Target, the damage-inducible protein DinB from Phycisphaerae: MVCGLGAGRHEAARVSYRSHMSLIAHFQQMLAYESWANERSVASLETVPAANRGEDKFTRACGLVPHNVIARRVWLMRIKGTPHENPKEWFPAWDVAQTRAQAAEVDGLWREFLAGLRDADLAAELQYTASDGSKFVSSVGDVLTHVFNHSTYHRGQIARIVHELGGQRASTDHIAFTRRNG

Starting minibinder, 91 residues: MTFKERLAQLMRQYSDPAALRALSLAQRSADIREIDQFIDVGVAEGLVGLLTPEQQAQLAQLDRTADDLARVNSEERAADRATGRPPSDAR

Structure prediction before any mutation:
């Protein structure tokens, strides 16, 4: 538990200490990953053959990155205490250009939010109401983890649908975003 | 309306597969979207875990109903192309 992890000052391995990110820095990396992964998922929808873009499953897949964007807006409003009604449309019918524009706006809002976030803020408890009226409490840190996991779940749905409809599914594994050639 | 109450409502609304298949392609697409969005929100917000096992089975049946309707639409689109019938989507 204690053997030098998080000690910070020991220079036994400079690479080891630099790979030891704070939780805030980790969430900043997850935001960059979210942007990269959502864009790859959107691009993969553009590989679905035109003959299959009338399919109901295609319409569903096209709503999932917009949903990831909407969910991040909602969670940010909940965290900041600027409550609004849950959205009437969780899966809006945005075209690709609108999806990219909305994603960029929300990415910017989240970038600014995370830049101002302190470690002490992660333990703060957030009371919120789910879309069906159920009331819950979660830490800010758990909400941040949830947001990025939630998006990955929906990107898995997109990858499956794109493949089923004859397109080229995207690989959006987090390790693909972070790894370097050895 | 709670997630459980909405589930009960949708189960009543989508209880007759033959009637659903007889609808227009556009109406079946609207029904599929309603069911899919209900399920996806329930999963995304962790509301499915609040259901009883019987209610989870009902949710699974709704999911299968939407899948069946999507297959009916796909077959109808393919048949319309094969017969030269004007496509409803003109895409």

The target site combines charged residues (Glu55, Asp56, Lys57, Arg60, Arg78, Asp132), aromatic rings (Trp75, Trp90, Phe91, Phe136, Tyr153) and histidines (His67, His146, His150, His154). The binder faces it mainly with helix 3, the following loop and helix 4. All structures and binding outcomes here are computed estimates, and none has been measured.

## Trial 1

Q: What does Q37M/S74D do, in binder helices 3 and 4?

A: Predicted affinity falls sharply. Binder Gln37 originally rests against target Phe91, and binder Ser74 hydrogen-bonds to target Glu55. The variant cannot be placed reliably. Aspartate may repel Glu55, but either substitution could be responsible.

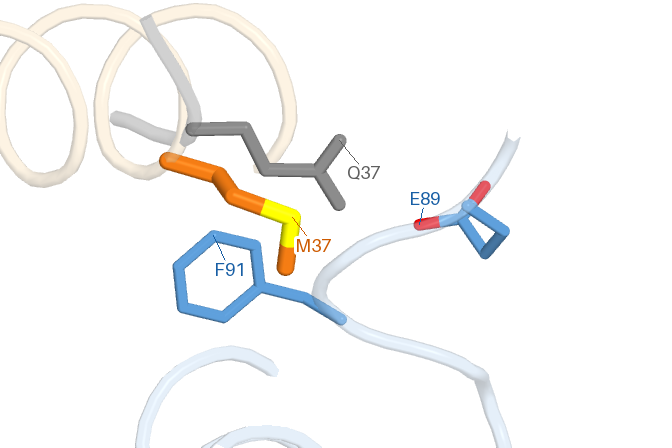
Q37M overlaid on the earlier pose near target Glu89 and Phe91, with the old side chain gray, the new orange and target residues blue. The close-ups each come from a single predicted structure, whose polar contacts are dashed; the text counts only contacts that most of the models share.

## Trial 2

Q: How does E45I, in helix 3, fare?

A: It is expected to be a much weaker binder, with no dependable pose. Binder Glu45 forms a salt bridge with target Arg78 and hydrogen-bonds to the backbone and side chain of target Ser131. Isoleucine's hydrocarbon side chain can do neither, which probably explains the loss.

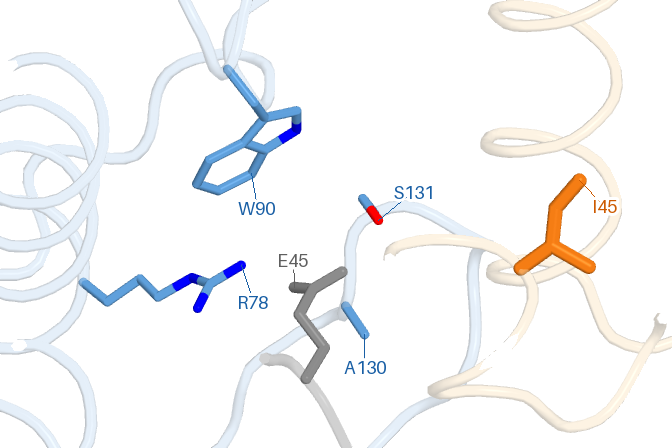
E45I overlaid on the earlier pose near target Arg78 and Ser131.

## Trial 3

Q: What follows from F3E/L47F, in helix 1 and the loop after helix 3?

A: Predicted affinity is far lower. Replacing binder Phe3 with glutamate loses a backbone hydrogen bond to target Asp132 and brings like charges together. At binder position 47, phenylalanine loses leucine's packing against target Asp132 and Phe136. Both changes may contribute.

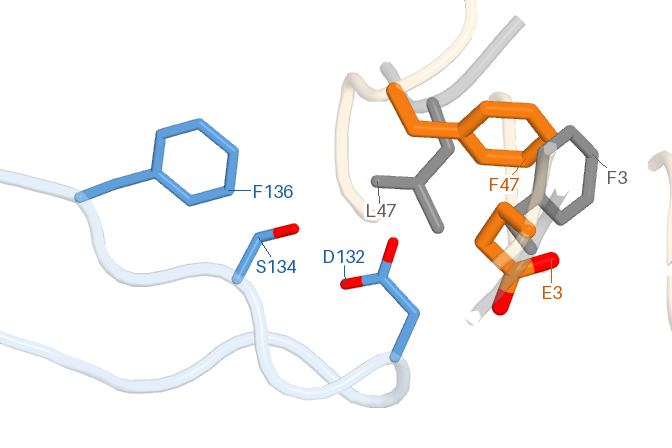
F3E/L47F with target Asp132, Ser134 and Phe136.

## Trial 4

Q: Does V43I, in helix 3, make a difference?

A: Predicted affinity is about the same. Isoleucine lies against target Tyr153 as valine does, so the extra carbon seems tolerated without benefit. The working design, the best so far, remains the starting sequence.

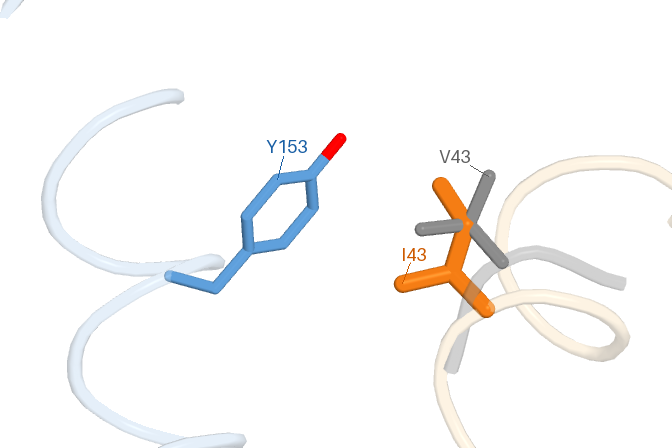
V43I beside target Tyr153.

## Trial 5

Q: What about R33Y/L47A, in helix 3 and the following loop?

A: The variant is far inferior by the score, and its placement is uncertain. Binder Arg33 has no lasting contact to lose, whereas binder Leu47 covers target Asp132 and Phe136. Alanine may be too small for that job, though the added tyrosine could also interfere.

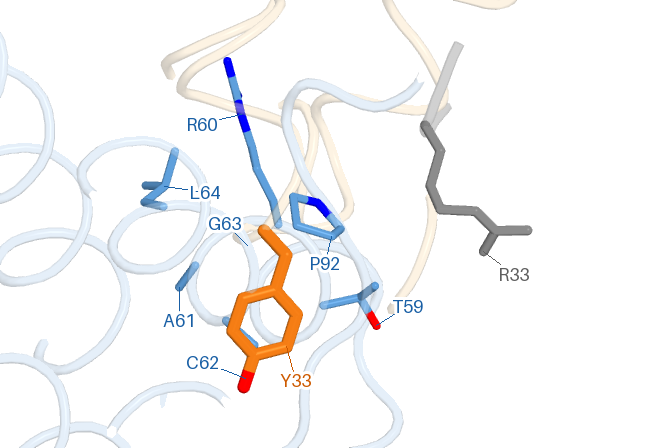
R33Y overlaid on the earlier pose near target Arg60, Leu64 and Pro92.

## Trial 6

Q: How does F3T/E45K, in helices 1 and 3, compare?

A: Predicted affinity falls steeply, and no reliable complex emerges. Lysine puts a positive charge where binder Glu45 pairs with target Arg78, making repulsion plausible. Threonine also removes the ring that touches target Asp132, and its effect cannot be separated.

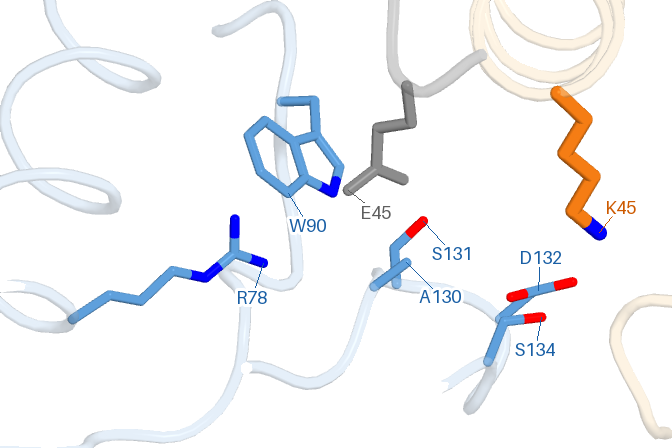
E45K overlaid on the earlier pose near target Arg78, Ser131 and Asp132.

## Trial 7

Q: What comes of E45D/R77W, in helices 3 and 4?

A: A weaker binder is expected. Binder Asp45 keeps the salt bridge to target Arg78 and the hydrogen bonds to target Ser131. Binder Trp77 still contacts target Gly54 but lacks arginine's salt bridge to target Asp56, a possible source of the loss.

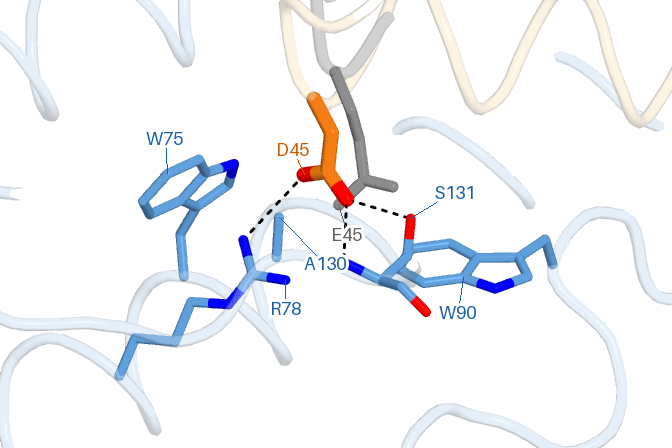
E45D with target Trp75, Arg78 and Ser131.

## Trial 8

Q: Where does A44N/N73H, in helices 3 and 4, leave the design?

A: Predicted affinity is much lower, with no trustworthy pose. Binder Ala44 only grazes target His67, His146, His150 and His154, where asparagine may be too bulky. Histidine at binder position 73 might also disrupt asparagine's hydrogen bond to target Asp56.

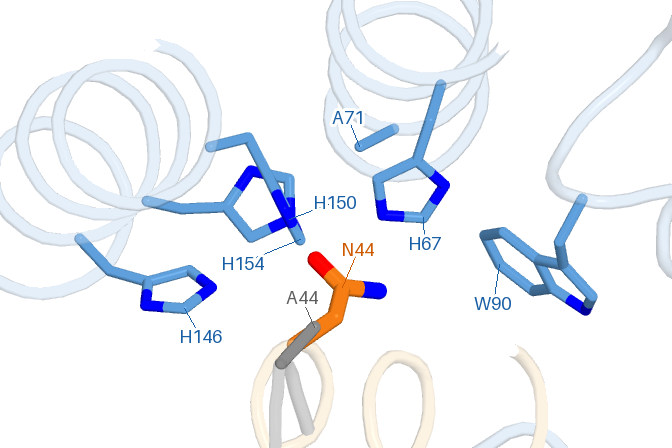
A44N among target His67, His146, His150 and His154.

## Trial 9

Q: What does M1R/Q37V do, at the N-terminus and in helix 3?

A: Predicted affinity hardly moves, and neither substitution is kept. Binder Arg1, like methionine, only brushes target Asp132. Binder Val37 preserves the packing on target Phe91, suggesting that glutamine's amide is dispensable.

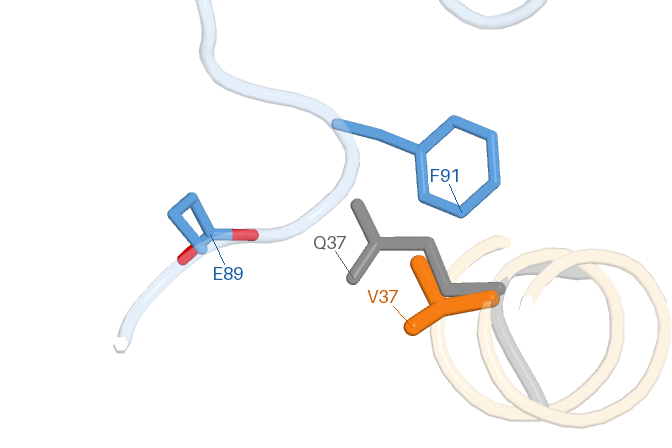
Q37V with target Glu89 and Phe91.

## Trial 10

Q: And Q37L/R91Q, in helix 3 and at the C-terminus?

A: This is expected to be a far weaker binder, and its pose is unresolved. Binder Arg91 makes no sustained contact, while leucine, like valine, could in principle pack on target Phe91. The contacts do not explain this result.

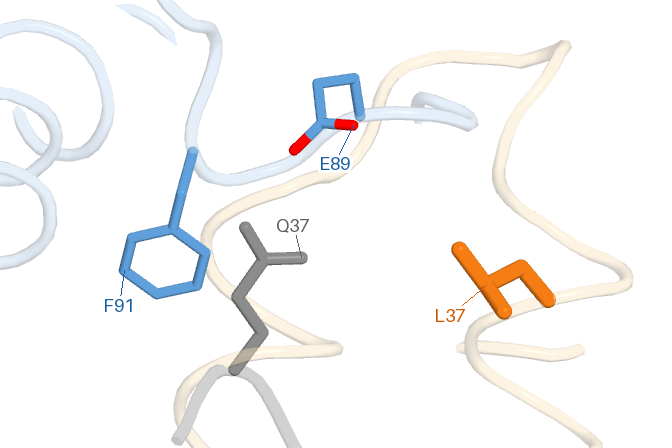
Q37L overlaid on the earlier pose near target Glu89 and Phe91.

## Trial 11

Q: How do the helix 3 neighbours A44V/E45L fare?

A: Predicted affinity falls a long way, leaving no credible pose. Leucine cannot replace binder Glu45's polar bonds to target Arg78 and Ser131, echoing trial 2. Valine may crowd the target histidines, but its own effect is unknown.

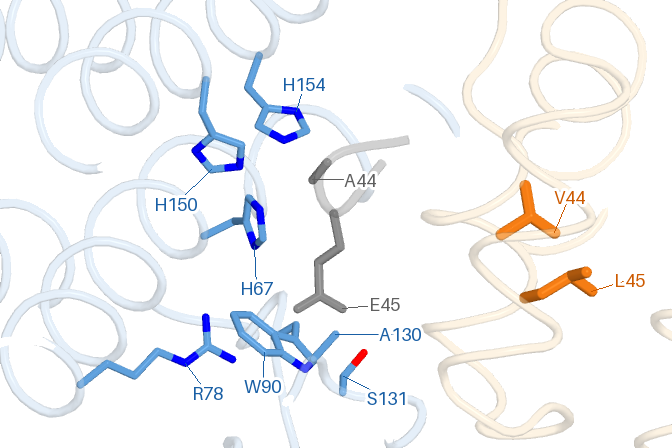
A44V/E45L overlaid on the earlier pose near target Arg78, Ser131, His150 and His154.

## Trial 12

Q: What happens with R77K, in helix 4?

A: It is greatly inferior by the score and cannot be positioned with confidence. Binder Arg77 hydrogen-bonds to the backbone of target Gly54 while pairing with target Asp56. Lysine keeps the charge but may lack the reach and broad bonding group to serve both.

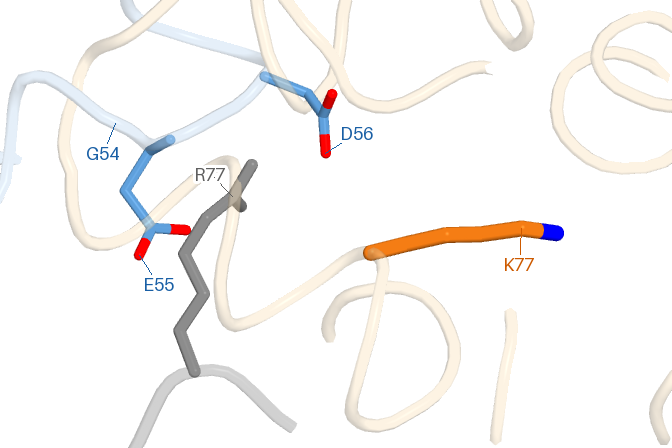
R77K overlaid on the earlier pose near target Gly54, Glu55 and Asp56.

## Trial 13

Q: What is the effect of Q37N, in helix 3?

A: Predicted affinity is far lower, and the binding arrangement is uncertain. Asparagine may pack less well on target Phe91 and is a poorer helix former than glutamine. Length alone seems an unlikely cause, since the short valine is tolerated in trial 9.

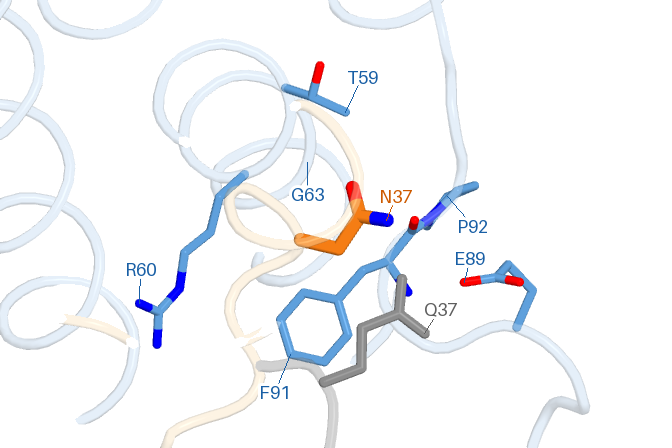
Q37N overlaid on the earlier pose near target Arg60, Glu89 and Phe91.

## Trial 14

Q: Does F3H, in helix 1, change anything?

A: The variant is roughly level by the score and is not kept. Binder His3 retains both the packing and the backbone hydrogen bond to target Asp132, so either flat ring appears to serve.

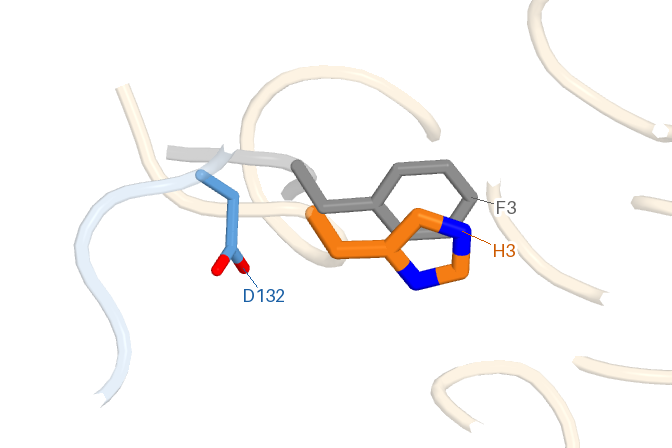
F3H beside target Asp132.

## Trial 15

Q: How does E45D fare on its own?

A: Predicted affinity rises, and this becomes the working design. Binder Asp45 keeps its polar bonds to target Arg78 and Ser131. Binder Asp40 gains packing on target His154, and the backbone of binder Ala44 gains a hydrogen bond to target Trp75. The shorter acid may seat the helix more closely. This result also points to R77W as the liability in trial 7.

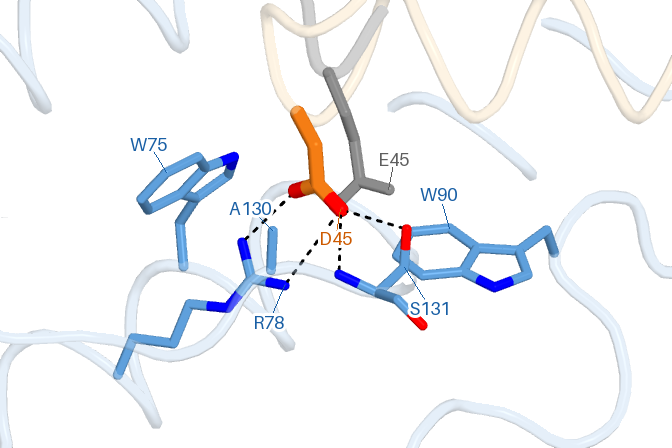
E45D with target Trp75, Arg78 and Ser131.

## Trial 16

Q: What does L25R/D36W, both in helix 3, do to the new working design?

A: It is expected to be a stronger binder, and both substitutions are kept. Binder Trp36 gives up aspartate's salt bridge to target Arg60 but spreads across target Asp56, Lys57 and Arg60, whose long basic side chains can suit an aromatic ring. Binder Arg77 loses its salt bridge to target Asp56 and pairs with Glu55. Binder position 25 has no persistent contact before or after, so tryptophan is the likelier contributor, though it is not tested alone.

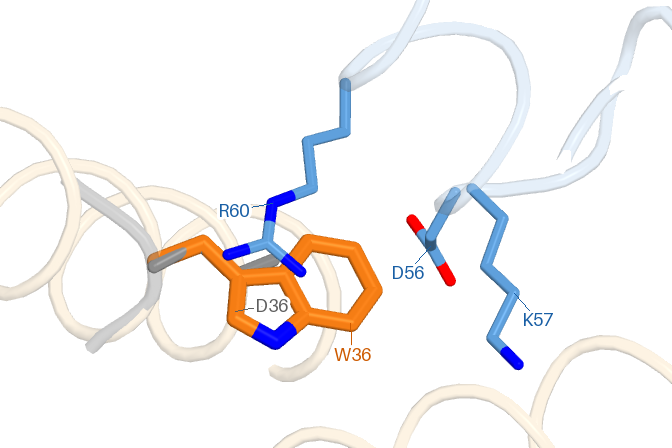
D36W with target Asp56, Lys57 and Arg60.

## What this target wants

The best design carries L25R/D36W/E45D, and its predicted affinity is far higher than the starting design's: MTFKERLAQLMRQYSDPAALRALSRAQRSADIREIWQFIDVGVADGLVGLLTPEQQAQLAQLDRTADDLARVNSEERAADRATGRPPSDAR

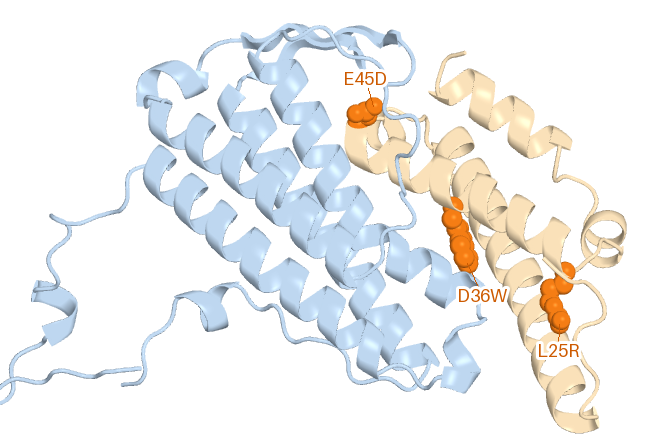
The final complex, with the target pale blue, the binder pale orange and side chains that differ from the start as orange spheres.

The predictions favor an acid at binder position 45, preferably aspartate, facing target Arg78 and Ser131, and arginine at binder position 77, beside target Gly54 and its acidic neighbours. Tryptophan at binder position 36 appears to suit the surface around target Lys57 and Arg60.

On the binder, they also support a flat ring at 3, glutamine or valine at 37, and valine or isoleucine at 43. Keeping binder Ala44 small and Leu47 against target Phe136 looks prudent, as does retaining binder Asn73 and Ser74, although these are only changed in pairs. Binder Asp40, bridging to target Arg60, and Val41, against target Trp90 and Phe91, support the modelled interface but are never varied.

The predictions argue against hydrophobic or positive side chains at binder position 45, lysine or tryptophan at 77 and asparagine at 37, and more tentatively against acids facing target Glu55 or Asp132.